The target is a cupin type-2 domain-containing protein from Spirochaetota.

Target sequence: MDYSINENDVPWTPHPTGLDGVEMKKLRSKENGTFQESIALVKIERGALVPSHIHQKEDDNLYILAGSGKMKVADKLYELKKGVQITVPAGIQHEIFDITEELLIYDVFAPGTF

Starting nanobody, numbered sequentially along its chain: QVKLEESGGGSVQTGGSLRLTCAASGRTSSIKAVGWFRQAPGKEREFVSGIIFEFSIIGYADSVKGRFTISRDNAKNTVDLQMNSLKPEDTAIYYCAALTKFHWIRLIGKYDYWGQGTQVTVSS

This is the structural model for those sequences.
């Protein structure tokens, strides 16, 4: 088992849900022996939308590495910019929109989902 | 290649509950999402609820939100729809459907595989 991964060795691939303008690098997943959480980089193009949705089982933990946008979590609105961290608990509705600069996100789902 | 079978339909009075089960067999590893749809007599088929397997993403039609709960059992290859607080308007044939390619933008897109349907009747 290799405990280290360099993101430069991981290609961007279309997001598994088929969202237009959303790409993903799976850093830690079932494929490399990670089962308690899932870790990815997510890239969201300017002008794209992540529609309102709920994760039934997973907390969705986002750390914004770059870019600008907005995120609604339940009835609360947050501006997204470098350094912002948001935790969306399982069962809580959320949406990402008004993306004015491409977002780069370090994303951790717990428990693991991919 | 994928086969879906619905069960759990029946008749209940207003305010009652039913649990529908969608059992998948065949190439179940290719399934990315399951949706529940319903069709009342003389009406077009409508989306009720859906679940995307990766990320456990769930959705509900406005008319059932808060009353219906979708859930998945990976070990049994089933997706259940728990229907509470049933109303006469919920009377319909309920179908489960499976996607091997999911289009996020529209939860009510075309699905690749369909079950035969199960009747749900809610009396006043």
């Amino acid at each position: 088992m290799d405990y280290s991964i360099n993101e430069n060795d991981v290609p961007w691939t279309p997001h598994p849900t088929g969202l237009d303008g959303v790409e993903m690098k799976k850093l830690r997943s079932k494929e490399n022996g990670t089962f308690q959480e899932s870790i990815a980089l997510v890239k969201i193009e300017r002008g794209a939308l992540v529609p309102s949705h709920i994760h039934q089982k997973e907390d969705d933990n986002l750390y914004i590495l770059a870019g600008s946008g907005k995120m609604k979590v339940a009835d609360k609105l947050y501006e997204l910019k470098k350094g912002v961290q948001i935790t969306v608990p399982a069962g809580i509705q959320h949406e990402i929109f008004d993306i004015t600069e491409e977002l780069l996100i370090y994303d951790v789902f717990a428990p693991g989902t991919f | 290649q994928v086969k879906l079978e619905e069960s759990g339909g029946g008749s209940v009075q207003t305010g009652g509950s039913l649990r529908l089960t969608c059992a998948a067999s065949g190439r179940t590893s290719s399934i990315k999402a399951v949706g529940w749809f319903r069709q009342a007599p003389g009406k077009e088929r409508e989306f009720v609820s859906g679940i995307i397997f990766e990320f456990s993403i769930i959705g509900y039609a406005d008319s059932v939100k808060g009353r219906f709960t979708i859930s998945r059992d990976n070990a049994k290859n089933t997706v259940d729809l728990q229907m509470n607080s049933l109303k006469p308007e919920d009377t319909a044939i309920y179908y489960c459907a499976a996607l091997t390619k999911f289009h996020w933008i529209r939860l009510i897109g075309k699905y690749d595989y369909w079950g035969q349907g199960t009747q749900v009747t809610v009396s006043s």

All structures and outcomes here are computed predictions, untested by experiment.

## Candidate 1: E54L/S56G

In terms of predicted binding, E54L/S56G is a large step backward from the start. Binder Glu54 loses the charge that pairs with target Lys26, and binder Ser56 loses the hydroxyl that hydrogen-bonds to target Glu58. Either loss could matter, and the variant cannot be placed reliably on the target.

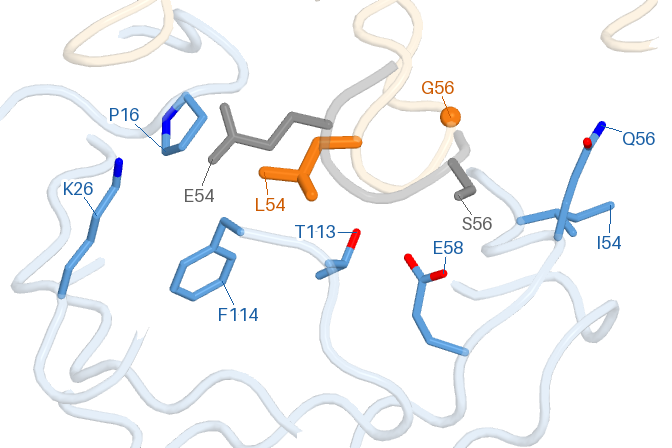
E54L/S56G near target Lys26, Gln56 and Glu58, with old side chains gray, new ones orange and target residues blue. Here and below, any dashes link polar atoms that lie close in one sampled model; the description keeps to bonds found in a majority of the models.

## Candidate 2: E54K/I58G

E54K/I58G is predicted to be affinity-reducing. The new lysine may repel target Lys26, while glycine removes a side chain that rests against target Ile54 and Gln56. No dependable pose emerges to check either idea.

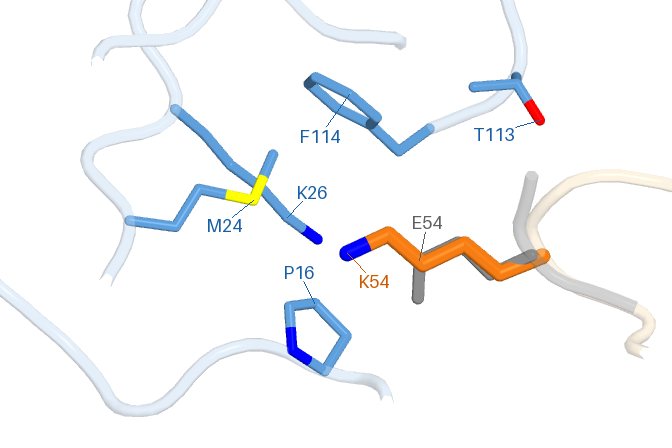
E54K overlaid on the earlier pose, near target Pro16, Lys26 and Phe114.

## Candidate 3: I51H

For the I51H variant, the computed strength of binding shrinks. Binder Ile51 only grazes target Gln56, and the variant's placement is uncertain, so the contacts do not explain the drop.

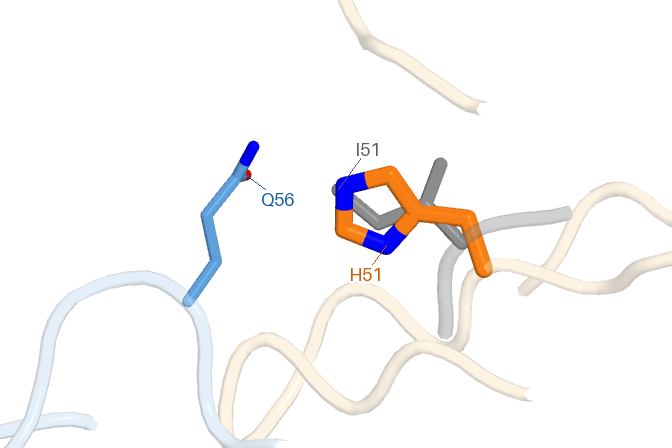
I51H beside target Gln56.

## Candidate 4: G109D

The predicted binding outlook for G109D is positive, and it becomes the working design. Neither residue at this CDR3 position keeps in contact with the target, so the effect is probably indirect. Target Thr17 loses its contact with binder Phe55 but gains packing from binder Ile52 and a backbone hydrogen bond with binder Trp104.

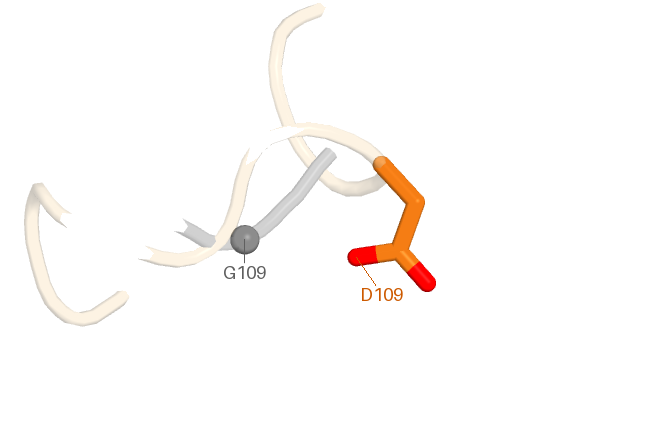
G109D, with the old binder overlaid on the new pose and no target residue near enough to draw.

## Candidate 5: F102D/H103Y

With F102D/H103Y, the binder is expected to bind far less avidly. Binder Phe102 lies against target Pro16, while binder His103 merely brushes target Thr17 and Gly18. Aspartate may be a poor partner for proline's nonpolar ring, but with paired replacements and no trustworthy pose, the cause stays open.

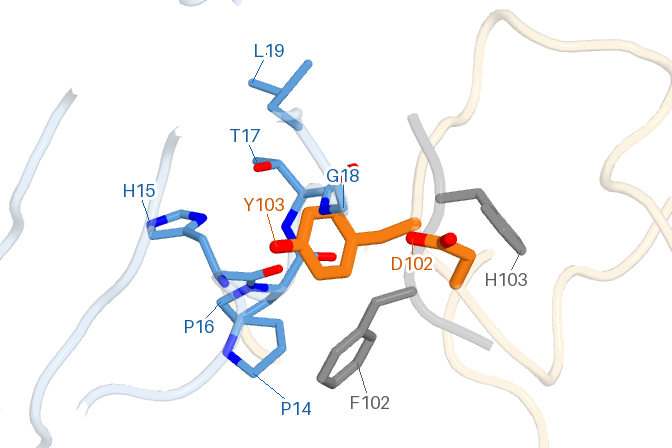
F102D/H103Y overlaid on the earlier pose, near target Pro16, Thr17 and Gly18.

## Candidate 6: F102L/W104H

Bearing F102L/W104H, the binder is predicted to bind much less strongly. Binder Trp104 covers target Thr17, Leu19 and Pro51, a patch that the smaller, more polar histidine may fill poorly. Leucine also removes the aromatic ring beside target Pro16, and no convincing pose is found.

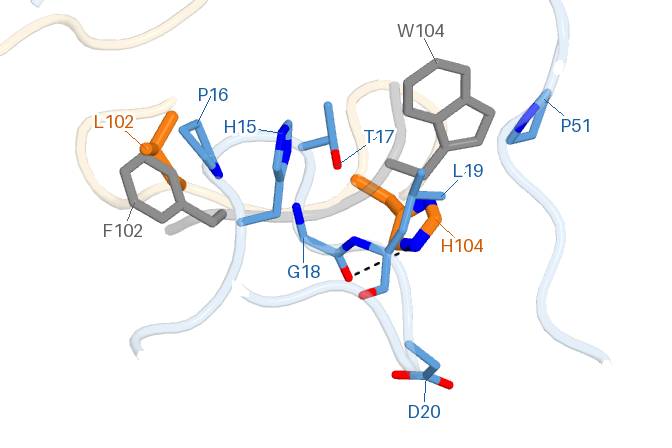
F102L/W104H near target Pro16, Thr17, Leu19 and Pro51.

## Candidate 7: I52Y/F55M

In modelled binding, I52Y/F55M is a step backward from the working design. Binder Tyr52 gains a hydrogen bond to the backbone of target Thr17 but gives up isoleucine's contact with target Pro16. Binder Met55 keeps its backbone hydrogen bonds yet loses phenylalanine's packing against target His15, Met24 and His55. Thinner packing at either position may be responsible.

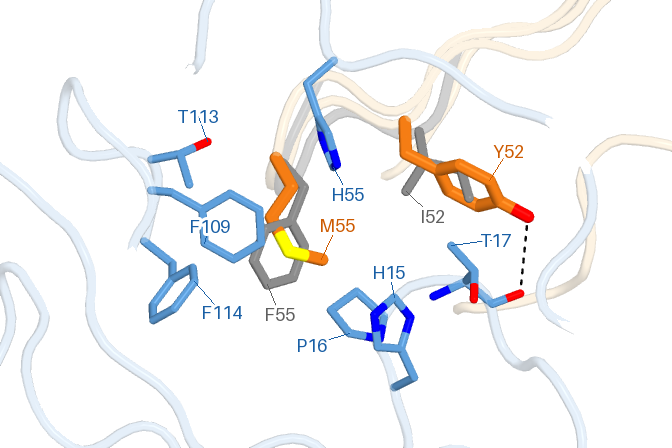
I52Y/F55M among target Pro16, Thr17, His55 and Phe109.

## Candidate 8: F55M/F102Y

F55M/F102Y is predicted to be strongly affinity-enhancing, and both replacements join G109D in the working design. Binder Met55 fits among target Pro16, His55, Phe109, Thr113 and Phe114, though it no longer reaches His15 or Met24. Binder Tyr102 stays on target Pro16, and binder Ile57 now meets target Thr17. Flexible methionine may suit this largely nonpolar pocket, but neither replacement can take the credit alone.

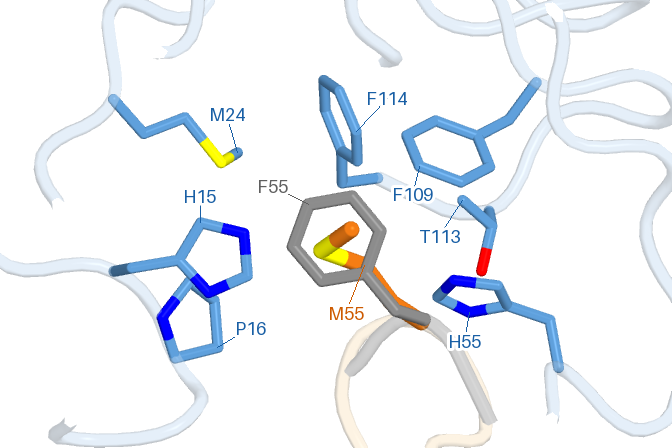
F55M among target Pro16, His55, Phe109, Thr113 and Phe114.

## Candidate 9: E54D/M55F

For E54D/M55F, predicted binding strength shrinks sharply. The binder's shorter Asp54 loses both the salt bridge to target Lys26 and the contact with target Phe114. Binder Phe55 regains target His15 and Met24, while binder Ile57 leaves target Thr17. The shorter reach, the returning ring or both could be at fault.

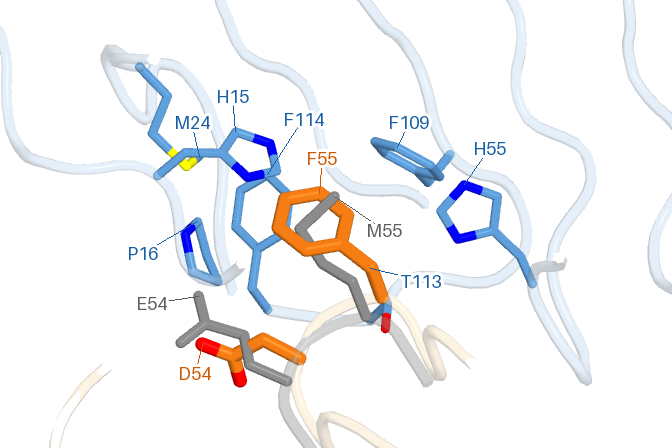
E54D/M55F near target His15, Pro16, Met24 and Phe114.

## Candidate 10: Y102F/D109G

The computed binding outlook for Y102F/D109G is strongly negative. It removes a hydroxyl from the ring beside target Pro16 and undoes G109D, leaving the pose unresolved. What remains is the starting sequence plus F55M, which suggests that methionine needs support from at least one of these CDR3 replacements.

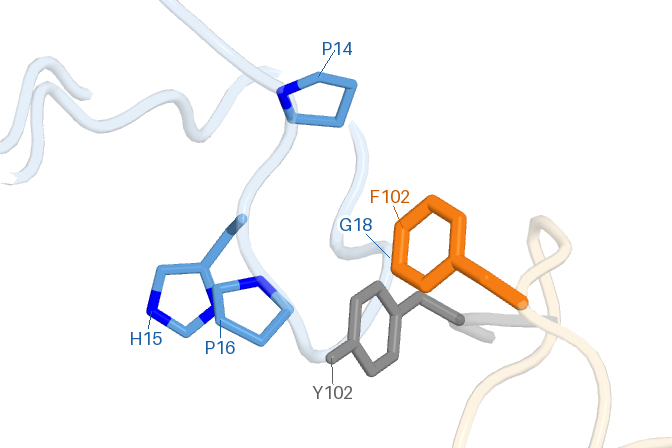
Y102F near target Pro14, His15 and Pro16.

## Candidate 11: E54M/I58M

With E54M/I58M, the binder is expected to bind about as before, so the working design stays. Binder Met54 trades the salt bridge for packing against target Lys26 and still reaches target Pro16 and Phe114, hinting that length matters more than negative charge. Binder Met58 preserves the packing and backbone hydrogen bond at target Ile54.

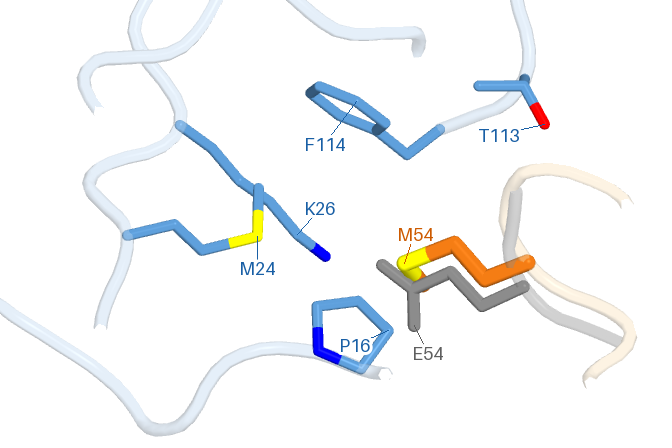
E54M near target Pro16, Lys26 and Phe114.

## Candidate 12: I52G/I57R

Bearing I52G/I57R, the binder is modelled as binding far less strongly. Glycine strips away the side chain touching target Pro16 and Thr17. Arginine brings bulk and charge where binder Ile57 nestles against target Thr17, His53 and His55. Both plausibly disrupt packing, though the new arrangement is uncertain.

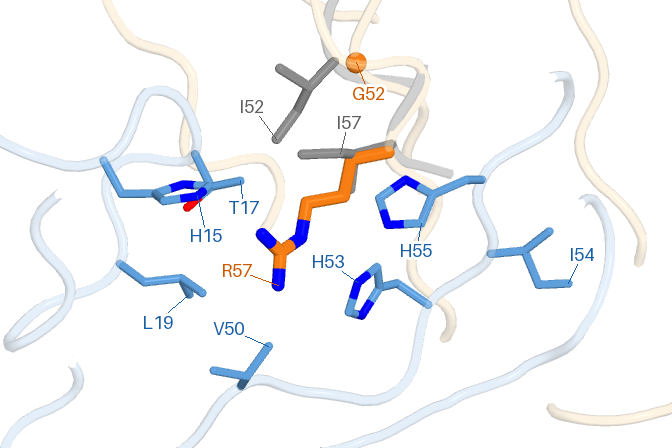
I52G/I57R near target Thr17, His53 and His55.

## Candidate 13: I58W/W104F

In terms of predicted binding, I58W/W104F is a major setback. Binder Trp58 retains isoleucine's partners, target Ile54 and Gln56. Binder Phe104 keeps the backbone hydrogen bond to target Thr17, but both it and binder Ile57 stop packing against that residue. Uncovering the threonine may be costly, as may the added bulk at position 58.

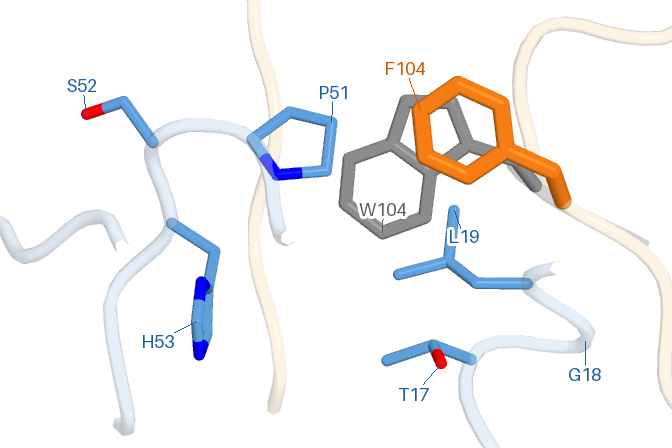
W104F near target Thr17, Leu19 and Pro51.

## Candidate 14: S56D

S56D is predicted to be roughly affinity-neutral and is not kept. Binder Asp56 holds on to the backbone hydrogen bond with target Gln56, but serine's hydrogen bond to target Glu58 gives way to contact between like charges. The contacts do not show why this costs so little.

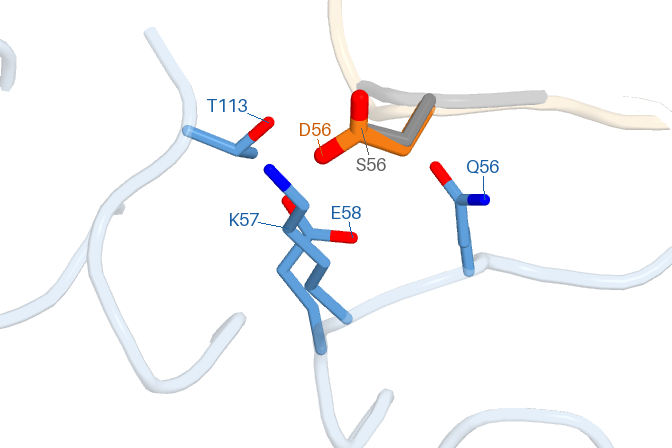
S56D near target Gln56, Lys57 and Glu58.

## Candidate 15: I51H/S56D

For I51H/S56D, the computed strength of binding grows, and both replacements enter the working design. Binder Asp56, still close to target Glu58, now hydrogen-bonds to the backbone of target Gln56 and Lys57, while its own backbone bonds to target His55 and Thr113.

Binder His51 makes no lasting target contact. Because S56D alone is neutral, histidine seems to help indirectly, perhaps by repositioning CDR2. The same replacement hurts the starting design, so its value depends on its surroundings.

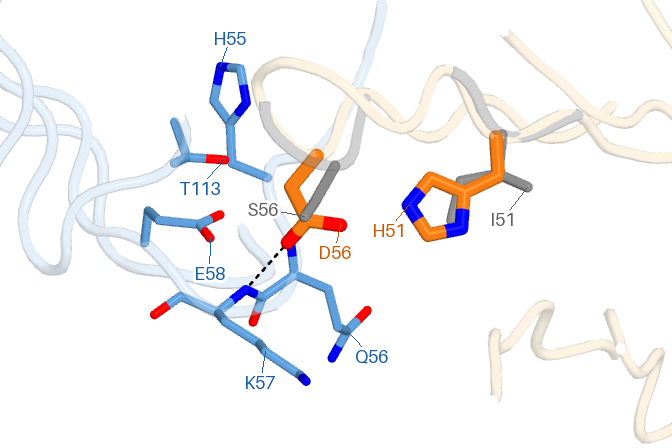
I51H/S56D near target His55, Gln56, Lys57 and Thr113.

## Candidate 16: Y102K

The predicted binding outlook for Y102K is about neutral, so tyrosine stays. Binder Lys102 still leans on target Pro16 and adds a hydrogen bond to the backbone of target Pro14. Its long hydrocarbon stem may stand in for the ring.

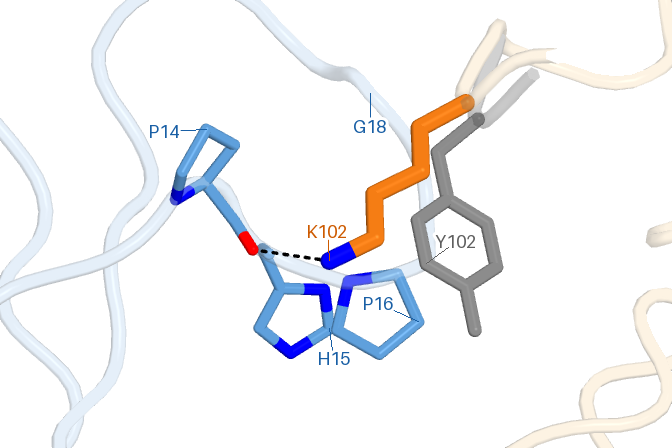
Y102K near target Pro14 and Pro16.

## What this target wants

The best design is candidate 15, which carries I51H/F55M/S56D/F102Y/G109D and is predicted to bind far better than the start, with a confidently modelled interface.

Final sequence: QVKLEESGGGSVQTGGSLRLTCAASGRTSSIKAVGWFRQAPGKEREFVSGHIFEMDIIGYADSVKGRFTISRDNAKNTVDLQMNSLKPEDTAIYYCAALTKYHWIRLIDKYDYWGQGTQVTVSS

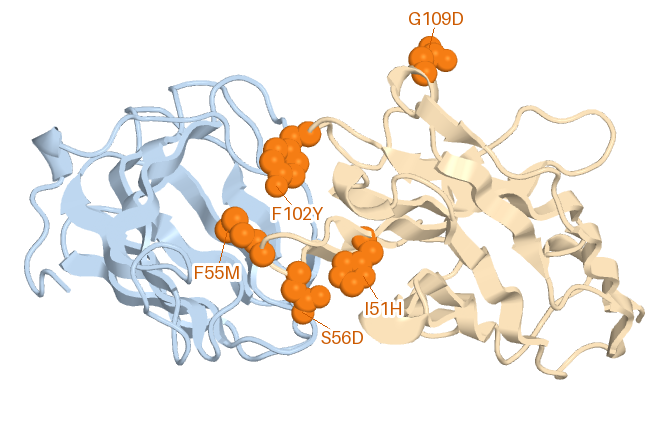
The final complex, with the target pale blue, the binder pale orange and side chains that differ from the start as orange spheres.

The predictions favor an interface carried by CDR2, with backbone hydrogen bonds from binder positions 55, 56 and 58. Around them, they favor isoleucines at 52 and 57 against target Thr17, and methionine at 55 in the pocket by target Phe109 and Phe114, given a supportive CDR3. Binder position 54 appears to need reach, from glutamate or methionine, while 58 accepts isoleucine or methionine. Binder Asp56 pays off alongside His51.

In CDR3, they favor tryptophan at 104 over target Thr17, Leu19 and Pro51, tyrosine or lysine at 102 against target Pro16, and aspartate at 109 outside the interface.

The changes to avoid come from paired replacements, so each is a suspect rather than a proven cause: glycine at CDR2 contact positions, tyrosine at 52, leucine, aspartate or lysine at 54, arginine at 57, tryptophan at 58, aspartate at 102 and smaller rings at 104.